A methionine on an exposed strand, flanked by a leucine and a scatter of charged side chains, marks this site on ribonuclease P protein component 1 from a Candidatus Woesearchaeota archaeon. The binder is an antibody Fv. All structures and effects on binding described here are computed predictions, not laboratory measurements.

Target sequence: MITDELIGTRVRVLNKSLEGKVVDETKFTFTIKTKEGTKKVLKAGNMFEFDIGGRKLAAKGEELVARPEERIKLTGNR

Starting binder: VH: EVKLLESGPGLVAPSESLSITCTISGFSLTDYDVSWIRQPPGKGLEWLGVIRSNGNTDFNSLFKSRLSITRDNSKSQVFLEMDSLQTDDTAMYYCAKDNTAIGMEYWGQGTSVTVSS VL: EIVMTQSPKFMSTSIGDRVNITCKATQNINDYVTWYQQKPGQSPQALIFLVTYRHTGVPARFTGSGSGTDFTLTINNVKSEDLADYFCLQFRQTPYTFGSGTKLEIK

Numbering runs sequentially along each chain. Binder residues carry HC (heavy chain) or LC (light chain), and unprefixed residues belong to the target. At the start, the light chain covers M47 and the loop from L14 to S17, while the heavy chain faces R12, E49 and K56. The starting binder is the first running best.

## An aromatic hydroxyl

How does HC Y32F change affinity for the target? It probably lowers it. In CDR-H1, HC Y32 lies against the target's E49 and K56 and hydrogen-bonds to E49. Phenylalanine keeps the ring contacts but has no hydroxyl to offer. The likely cost, in this setting, is a carboxylate that stays covered while losing a polar partner. The starting binder remains the running best.

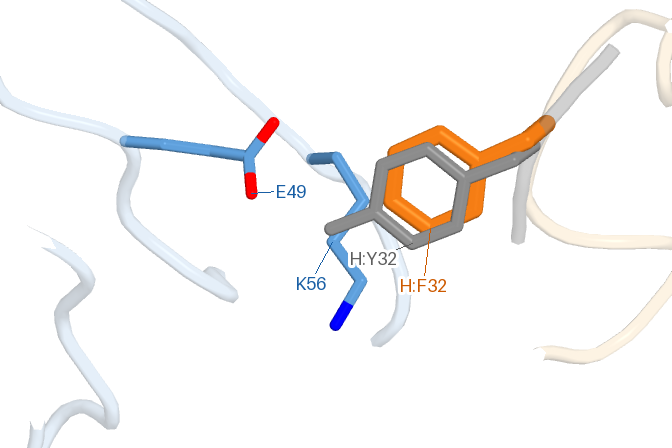
HC Y32F beside the target's E49 and K56, with the old side chain gray, the new one orange and target residues blue. Dashes in these pictures mark polar contacts in a single prediction; a bond that most other predictions lack is treated as absent in the text.

## Around the rim

Is HC T100F + LC N30G + LC H55Y a good or bad idea for binding? A bad one: predicted binding drops sharply. HC T100 in CDR-H3 only grazes A58, LC H55 in CDR-L2 brushes R12 and L14, and LC N30 in CDR-L1 has no lasting target contact. The variant cannot be placed reliably on the target. Larger rings might crowd the interface and glycine might loosen its loop, but such faint original contacts do not explain the result.

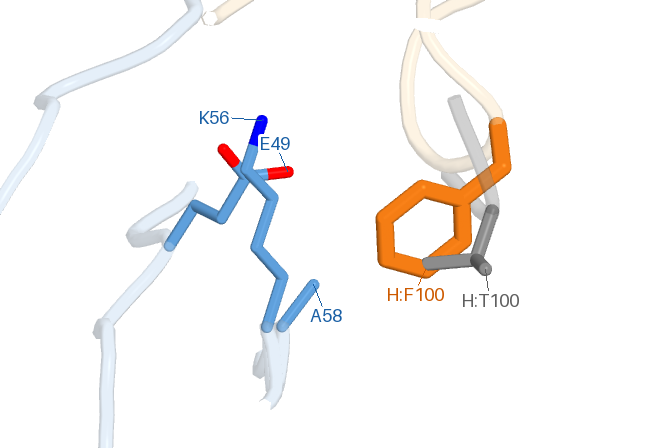
HC T100F near the target's E49, K56 and A58.

## The arginine's partners

True or false: HC E105I + HC Y106H + LC F49Y should bind less tightly than the running best? True, and by a large predicted margin. In CDR-H3, HC E105 forms a salt bridge with R12 and HC Y106 hydrogen-bonds to it. The framework residue LC F49 rests against L14, N15 and M47. Isoleucine removes the charge, histidine shortens the reach, and tyrosine adds a hydroxyl at a largely nonpolar patch. No dependable binding mode emerges, and any of these could be responsible.

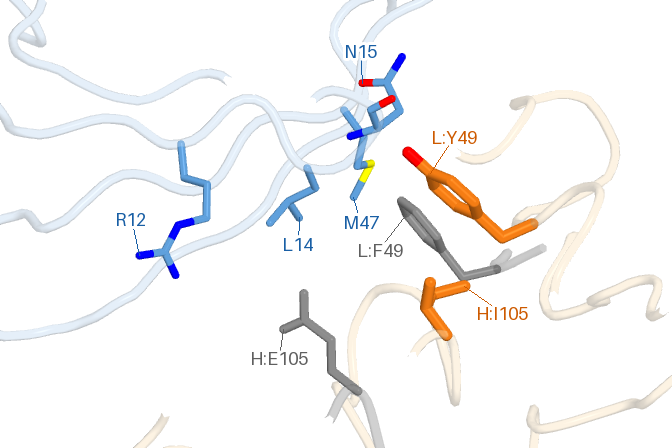
LC F49Y and HC E105I with the target's R12, L14, N15 and M47.

## Side-chain length in CDR-H3

In deciding what to keep, should we expect HC I102M + HC E105D + HC Y106N to bind worse than the running best? Yes, far worse. HC I102 leans on L14, and methionine replaces it with something more flexible. Aspartate keeps the charge of HC E105 but is a carbon shorter, and asparagine is much shorter than tyrosine. Both may fall short of R12, although the modelled complex is too uncertain to show this.

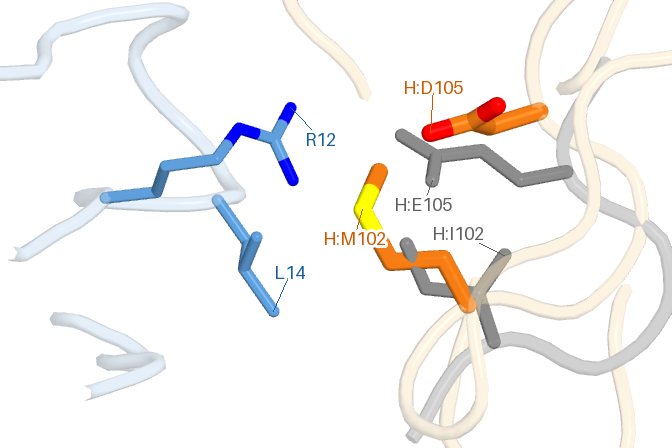
HC I102M and HC E105D beside the target's R12 and L14.

## Serine and alanines

Does HC Y32S + LC D31A + LC F49A make the binder less effective? Yes, much less, according to the prediction. These mutations take away the ring against E49 and K56, the salt bridge from LC D31 in CDR-L1 to K60, and the ring against L14, N15 and M47. The variant finds no convincing position on the target. Small side chains probably leave gaps across the interface, but the individual costs cannot be separated.

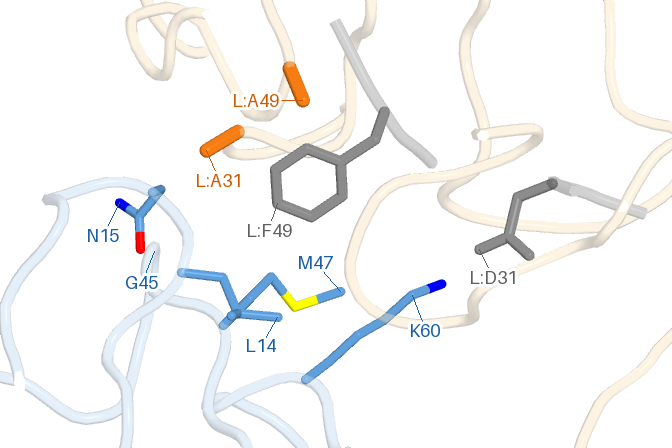
LC F49A and LC D31A with the target's L14, N15, G45, M47 and K60.

## A leucine in CDR-H3

Does HC T100L compromise recognition of the target? No, predicted recognition improves. Where threonine only skims A58, leucine settles against both A58 and K56. A lysine has a long hydrocarbon stem beneath its charged tip, so these two target residues can offer a nonpolar surface. Leucine's extra reach probably lets it cover that surface. This design becomes the running best.

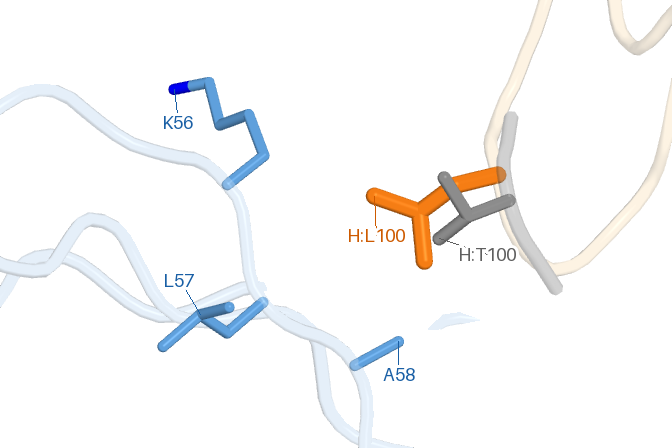
HC T100L alongside the target's K56, L57 and A58.

## Aspartates and a serine

What does HC E105D + LC Y53S + LC T56D do to affinity? It probably lowers it greatly. In CDR-L2, LC Y53 spreads across N15, N46, M47 and K60, an area serine cannot cover. LC T56 touches K16 and hydrogen-bonds to S17, including its backbone, and aspartate brings a charge to that spot. The acid facing R12 is also shortened. With no trustworthy model of the complex, lost coverage and reach are only plausible explanations. The HC T100L design stays ahead.

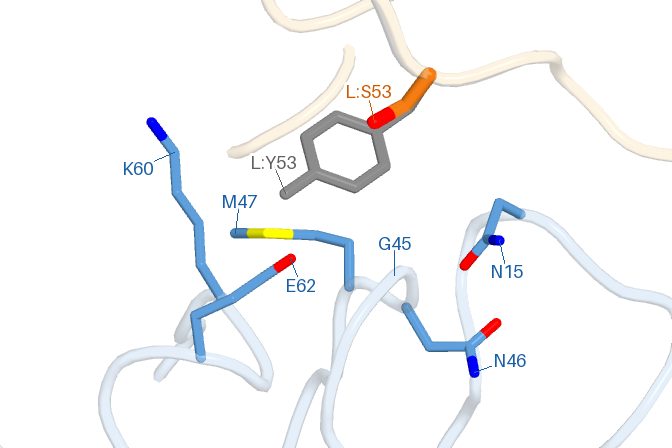
LC Y53S, with the variant laid onto the earlier design's pose, among the target's N15, G45, N46, M47, K60 and E62.

## The glutamate's neighbors

Would HC D31Q + HC Y32F + HC N99G be good or bad for binding? Bad, with a steep predicted fall. HC Y32 and HC N99, the latter in CDR-H3, both hydrogen-bond to E49, and neither new side chain can do so. Glutamine also removes the negative charge of HC D31, which lies against K56. The variant's placement is unresolved, but leaving E49 covered with no replacement partner could contribute.

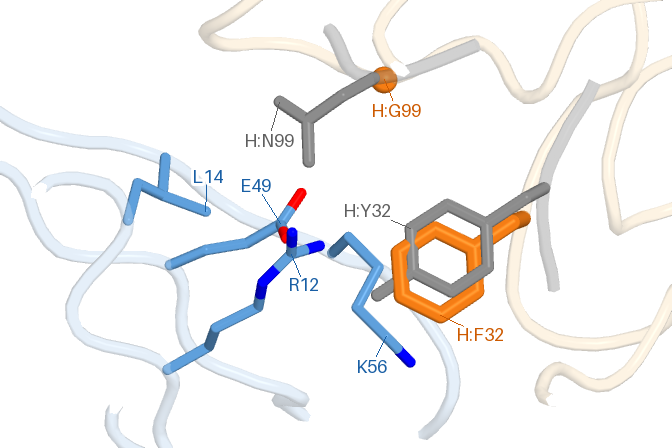
HC Y32F and HC N99G near the target's R12, L14, E49 and K56.

## Arginine, isoleucine and lysine

True or false: LC L50R + LC T56I + LC R92K should bind less tightly than the running best? False; it is predicted to bind more tightly. In CDR-L2, LC R50 keeps leucine's contact with M47, presumably through its hydrocarbon stem. LC I56 gives up the hydrogen bonds to S17 and nestles against K16 and S17. In CDR-L3, neither LC R92 nor LC K92 holds a target contact. HC Y106 also loses its hydrogen bond to R12.

Exposed hydrogen bonds compete with water, so nonpolar contact may be a worthwhile exchange, though no single mutation can be credited. All three carry forward in the new running best.

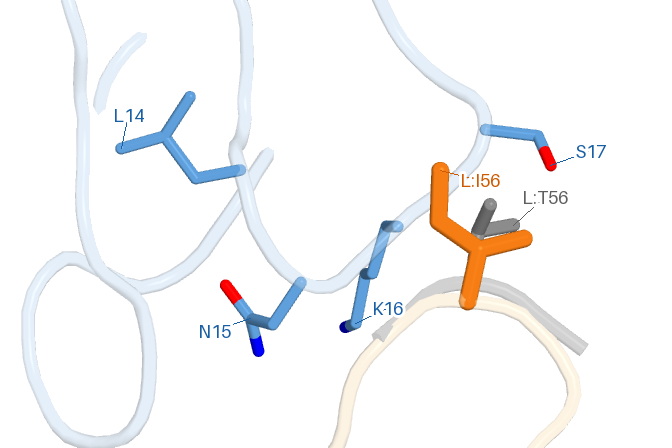
LC T56I against the target's L14, N15, K16 and S17.

## A charge reversal and two tyrosines

Should HC Y32F + HC E105R + LC Y53V be expected to bind worse than the running best? Yes, considerably worse. HC E105R replaces the salt bridge to R12 with a like charge, and HC Y32F removes a hydrogen bond to E49. Valine is too small to match LC Y53, which now hydrogen-bonds to E62 as well as covering N15, N46, M47 and K60. No credible complex is predicted, so the blame cannot be divided.

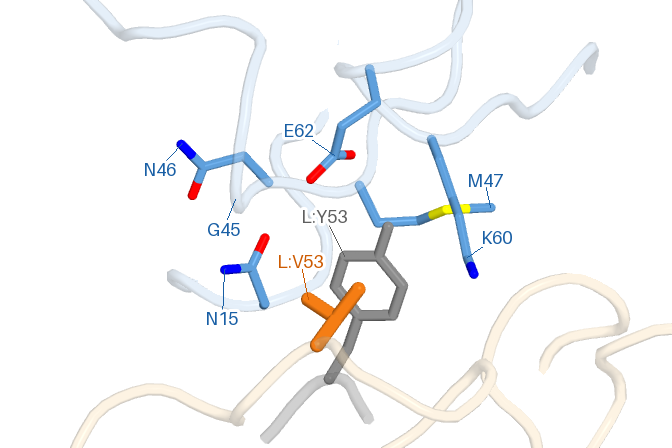
LC Y53V with the target's N15, G45, N46, M47, K60 and E62.

## A framework proline

Does LC F49P render the binder less effective? Yes, the predicted loss is large. Proline still touches M47 but loses phenylalanine's contacts with L14 and N15. New contacts appear elsewhere: HC I102 meets M47, and LC R50 lies against K60 and forms a salt bridge with E63. They do not compensate. The ring's span across this patch probably matters, although proline may also distort the framework strand. The running best keeps LC F49.

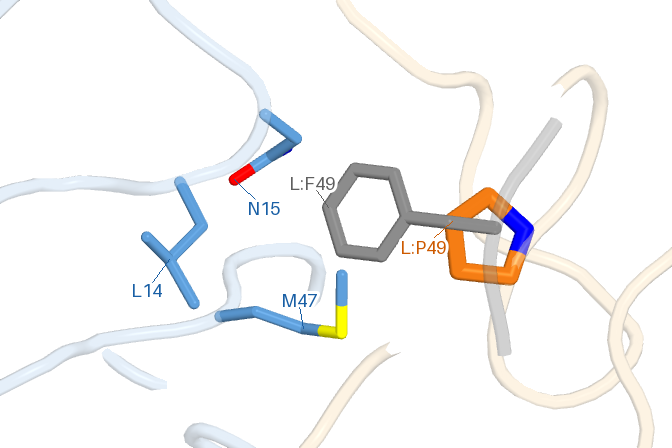
LC F49P facing the target's L14, N15 and M47.

## Across two heavy-chain loops

Does HC Y32R + HC N99I + HC G103A compromise recognition? No, recognition is predicted to improve. HC R32 forms a salt bridge with E49 in place of tyrosine's hydrogen bond, though it also comes near the positive R12. HC I99 gives up asparagine's hydrogen bond to E49 and lightly brushes R12, L14 and E49. HC A103 in CDR-H3, like the glycine before it, makes no persistent target contact.

Nearby, HC D31 trades simple contact with K56 for a salt bridge and approaches the like-charged D51, while HC I102 leaves L14. Better charge pairing or a stiffer CDR-H3 might explain the gain, which belongs to the set as a whole. This design becomes the running best.

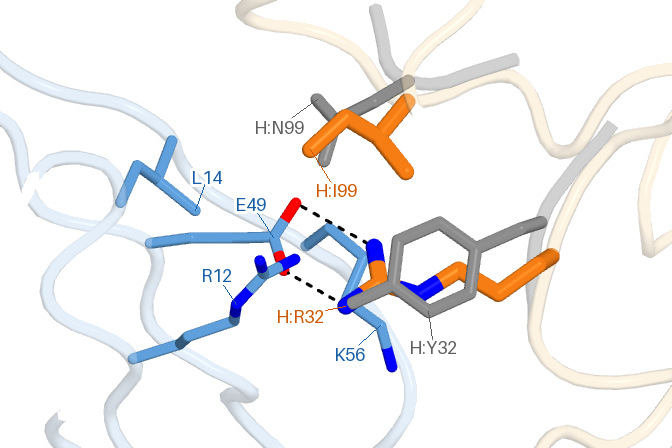
HC Y32R and HC N99I with the target's R12, L14, E49 and K56.

## Arginine to asparagine

How does HC R32N affect affinity? It probably leaves it about unchanged. Asparagine only grazes K56, and both the salt bridge to E49 and that between HC D31 and K56 disappear. So does the close approach of a positive charge to R12, which may offset those losses. The arginine's salt bridge therefore seems unlikely to account for the previous gain by itself. The running best retains HC R32.

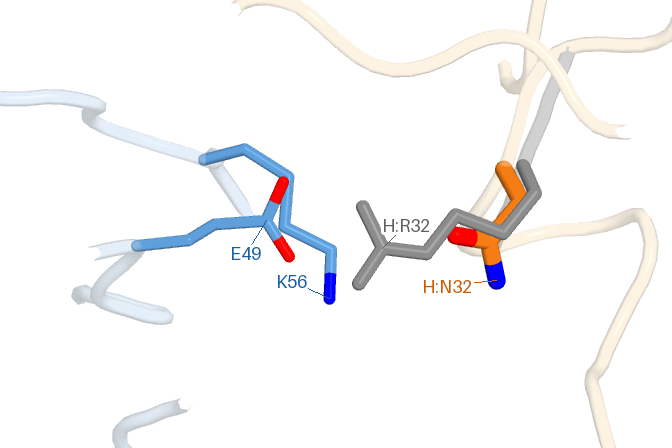
HC R32N near the target's E49 and K56.

## Along CDR-L2

Is LC R50K + LC R54Y + LC I56V a good or bad idea? A bad one, as predicted binding falls a long way. LC K50 still touches M47 and avoids arginine's close approach to K60. LC Y54 skims N15 just as LC R54 does. The shorter LC V56 keeps S17 but loses K16. That loss may contribute, but these modest contact changes do not explain so large a drop.

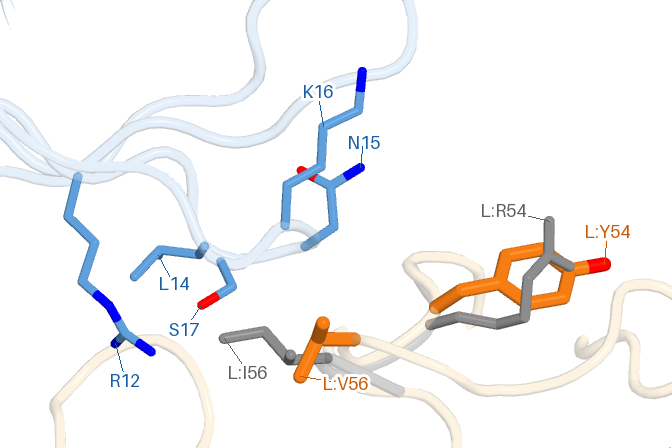
LC I56V and LC R54Y with the target's R12, L14, N15, K16 and S17.

## Two rings and an aspartate

True or false: HC R32Y + HC L100W + HC E105D should bind less tightly than the running best? True, far less tightly in the prediction. HC Y32 hydrogen-bonds to R12 and E49, and HC W100 leaves K56 for A58, T75, G76 and N77. HC D105 loses the salt bridge to R12 and has no stable target contact.

HC I102 regains L14 and HC D31 moves away from D51, but HC A101 loses M47 and LC Y53 loses N15. The bulky tryptophan may shift the binder, and the shorter acid may fail to reach R12. Neither effect is isolated, and the running best stands.

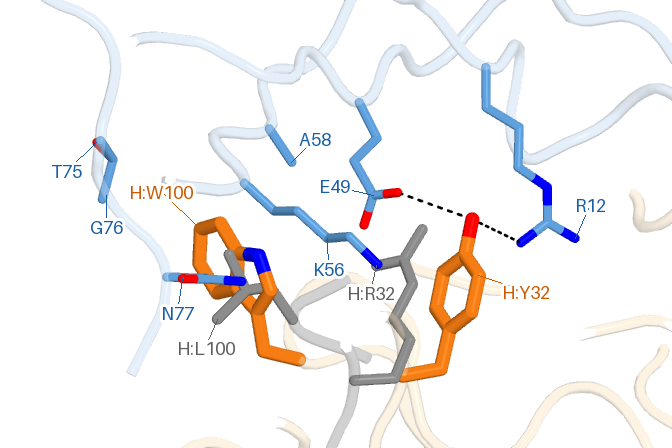
HC L100W and HC R32Y with the target's R12, E49, K56, A58, T75, G76 and N77.

## What the predictions favor

The best design overall carries HC Y32R + HC N99I + HC T100L + HC G103A and LC L50R + LC T56I + LC R92K. It is predicted to bind far better than the start, with a confidently modelled interface.

Final binder: VH: EVKLLESGPGLVAPSESLSITCTISGFSLTDRDVSWIRQPPGKGLEWLGVIRSNGNTDFNSLFKSRLSITRDNSKSQVFLEMDSLQTDDTAMYYCAKDILAIAMEYWGQGTSVTVSS VL: EIVMTQSPKFMSTSIGDRVNITCKATQNINDYVTWYQQKPGQSPQALIFRVTYRHIGVPARFTGSGSGTDFTLTINNVKSEDLADYFCLQFKQTPYTFGSGTKLEIK

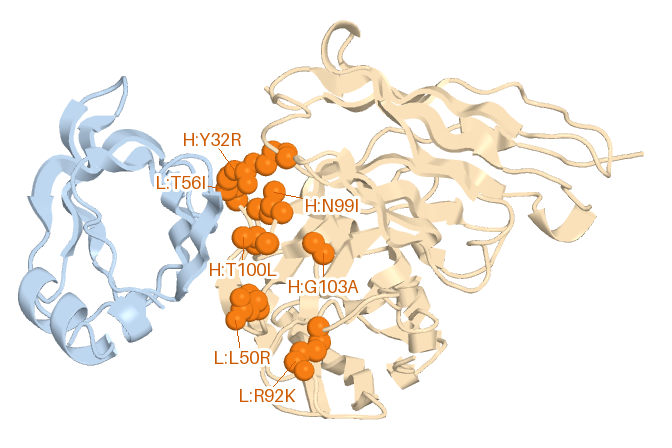
The whole final complex, with the target pale blue, the binder pale orange and side chains that differ from the start shown as orange spheres.

The predictions favor broad coverage of the target's M47 and its neighbors. Phenylalanine at LC 49 spans L14, N15 and M47, while tyrosine at LC 53 covers the adjoining surface and hydrogen-bonds to E62. LC R50 and HC A101 also touch M47. Toward the edges, medium-sized nonpolar side chains fit: leucine at HC 100 against K56, the only gain traced to a single mutation, and isoleucine at LC 56 against K16 and S17, favored as part of a set.

Around this center, acids meet the target's positive charges: HC E105 pairs with R12, HC D31 with K56, and LC D31 with K60. Near E49, HC 32 appears to prefer a polar group, with tyrosine ahead of phenylalanine at the start and arginine and asparagine about equal later.

The clearest things to avoid are proline at LC 49 and loss of the hydroxyl from HC Y32 in the starting binder. Replacing HC E105 even with aspartate, shrinking LC Y53, and placing a large aromatic ring at HC 100 all accompany large predicted losses, but only alongside other mutations, so those cautions are less certain.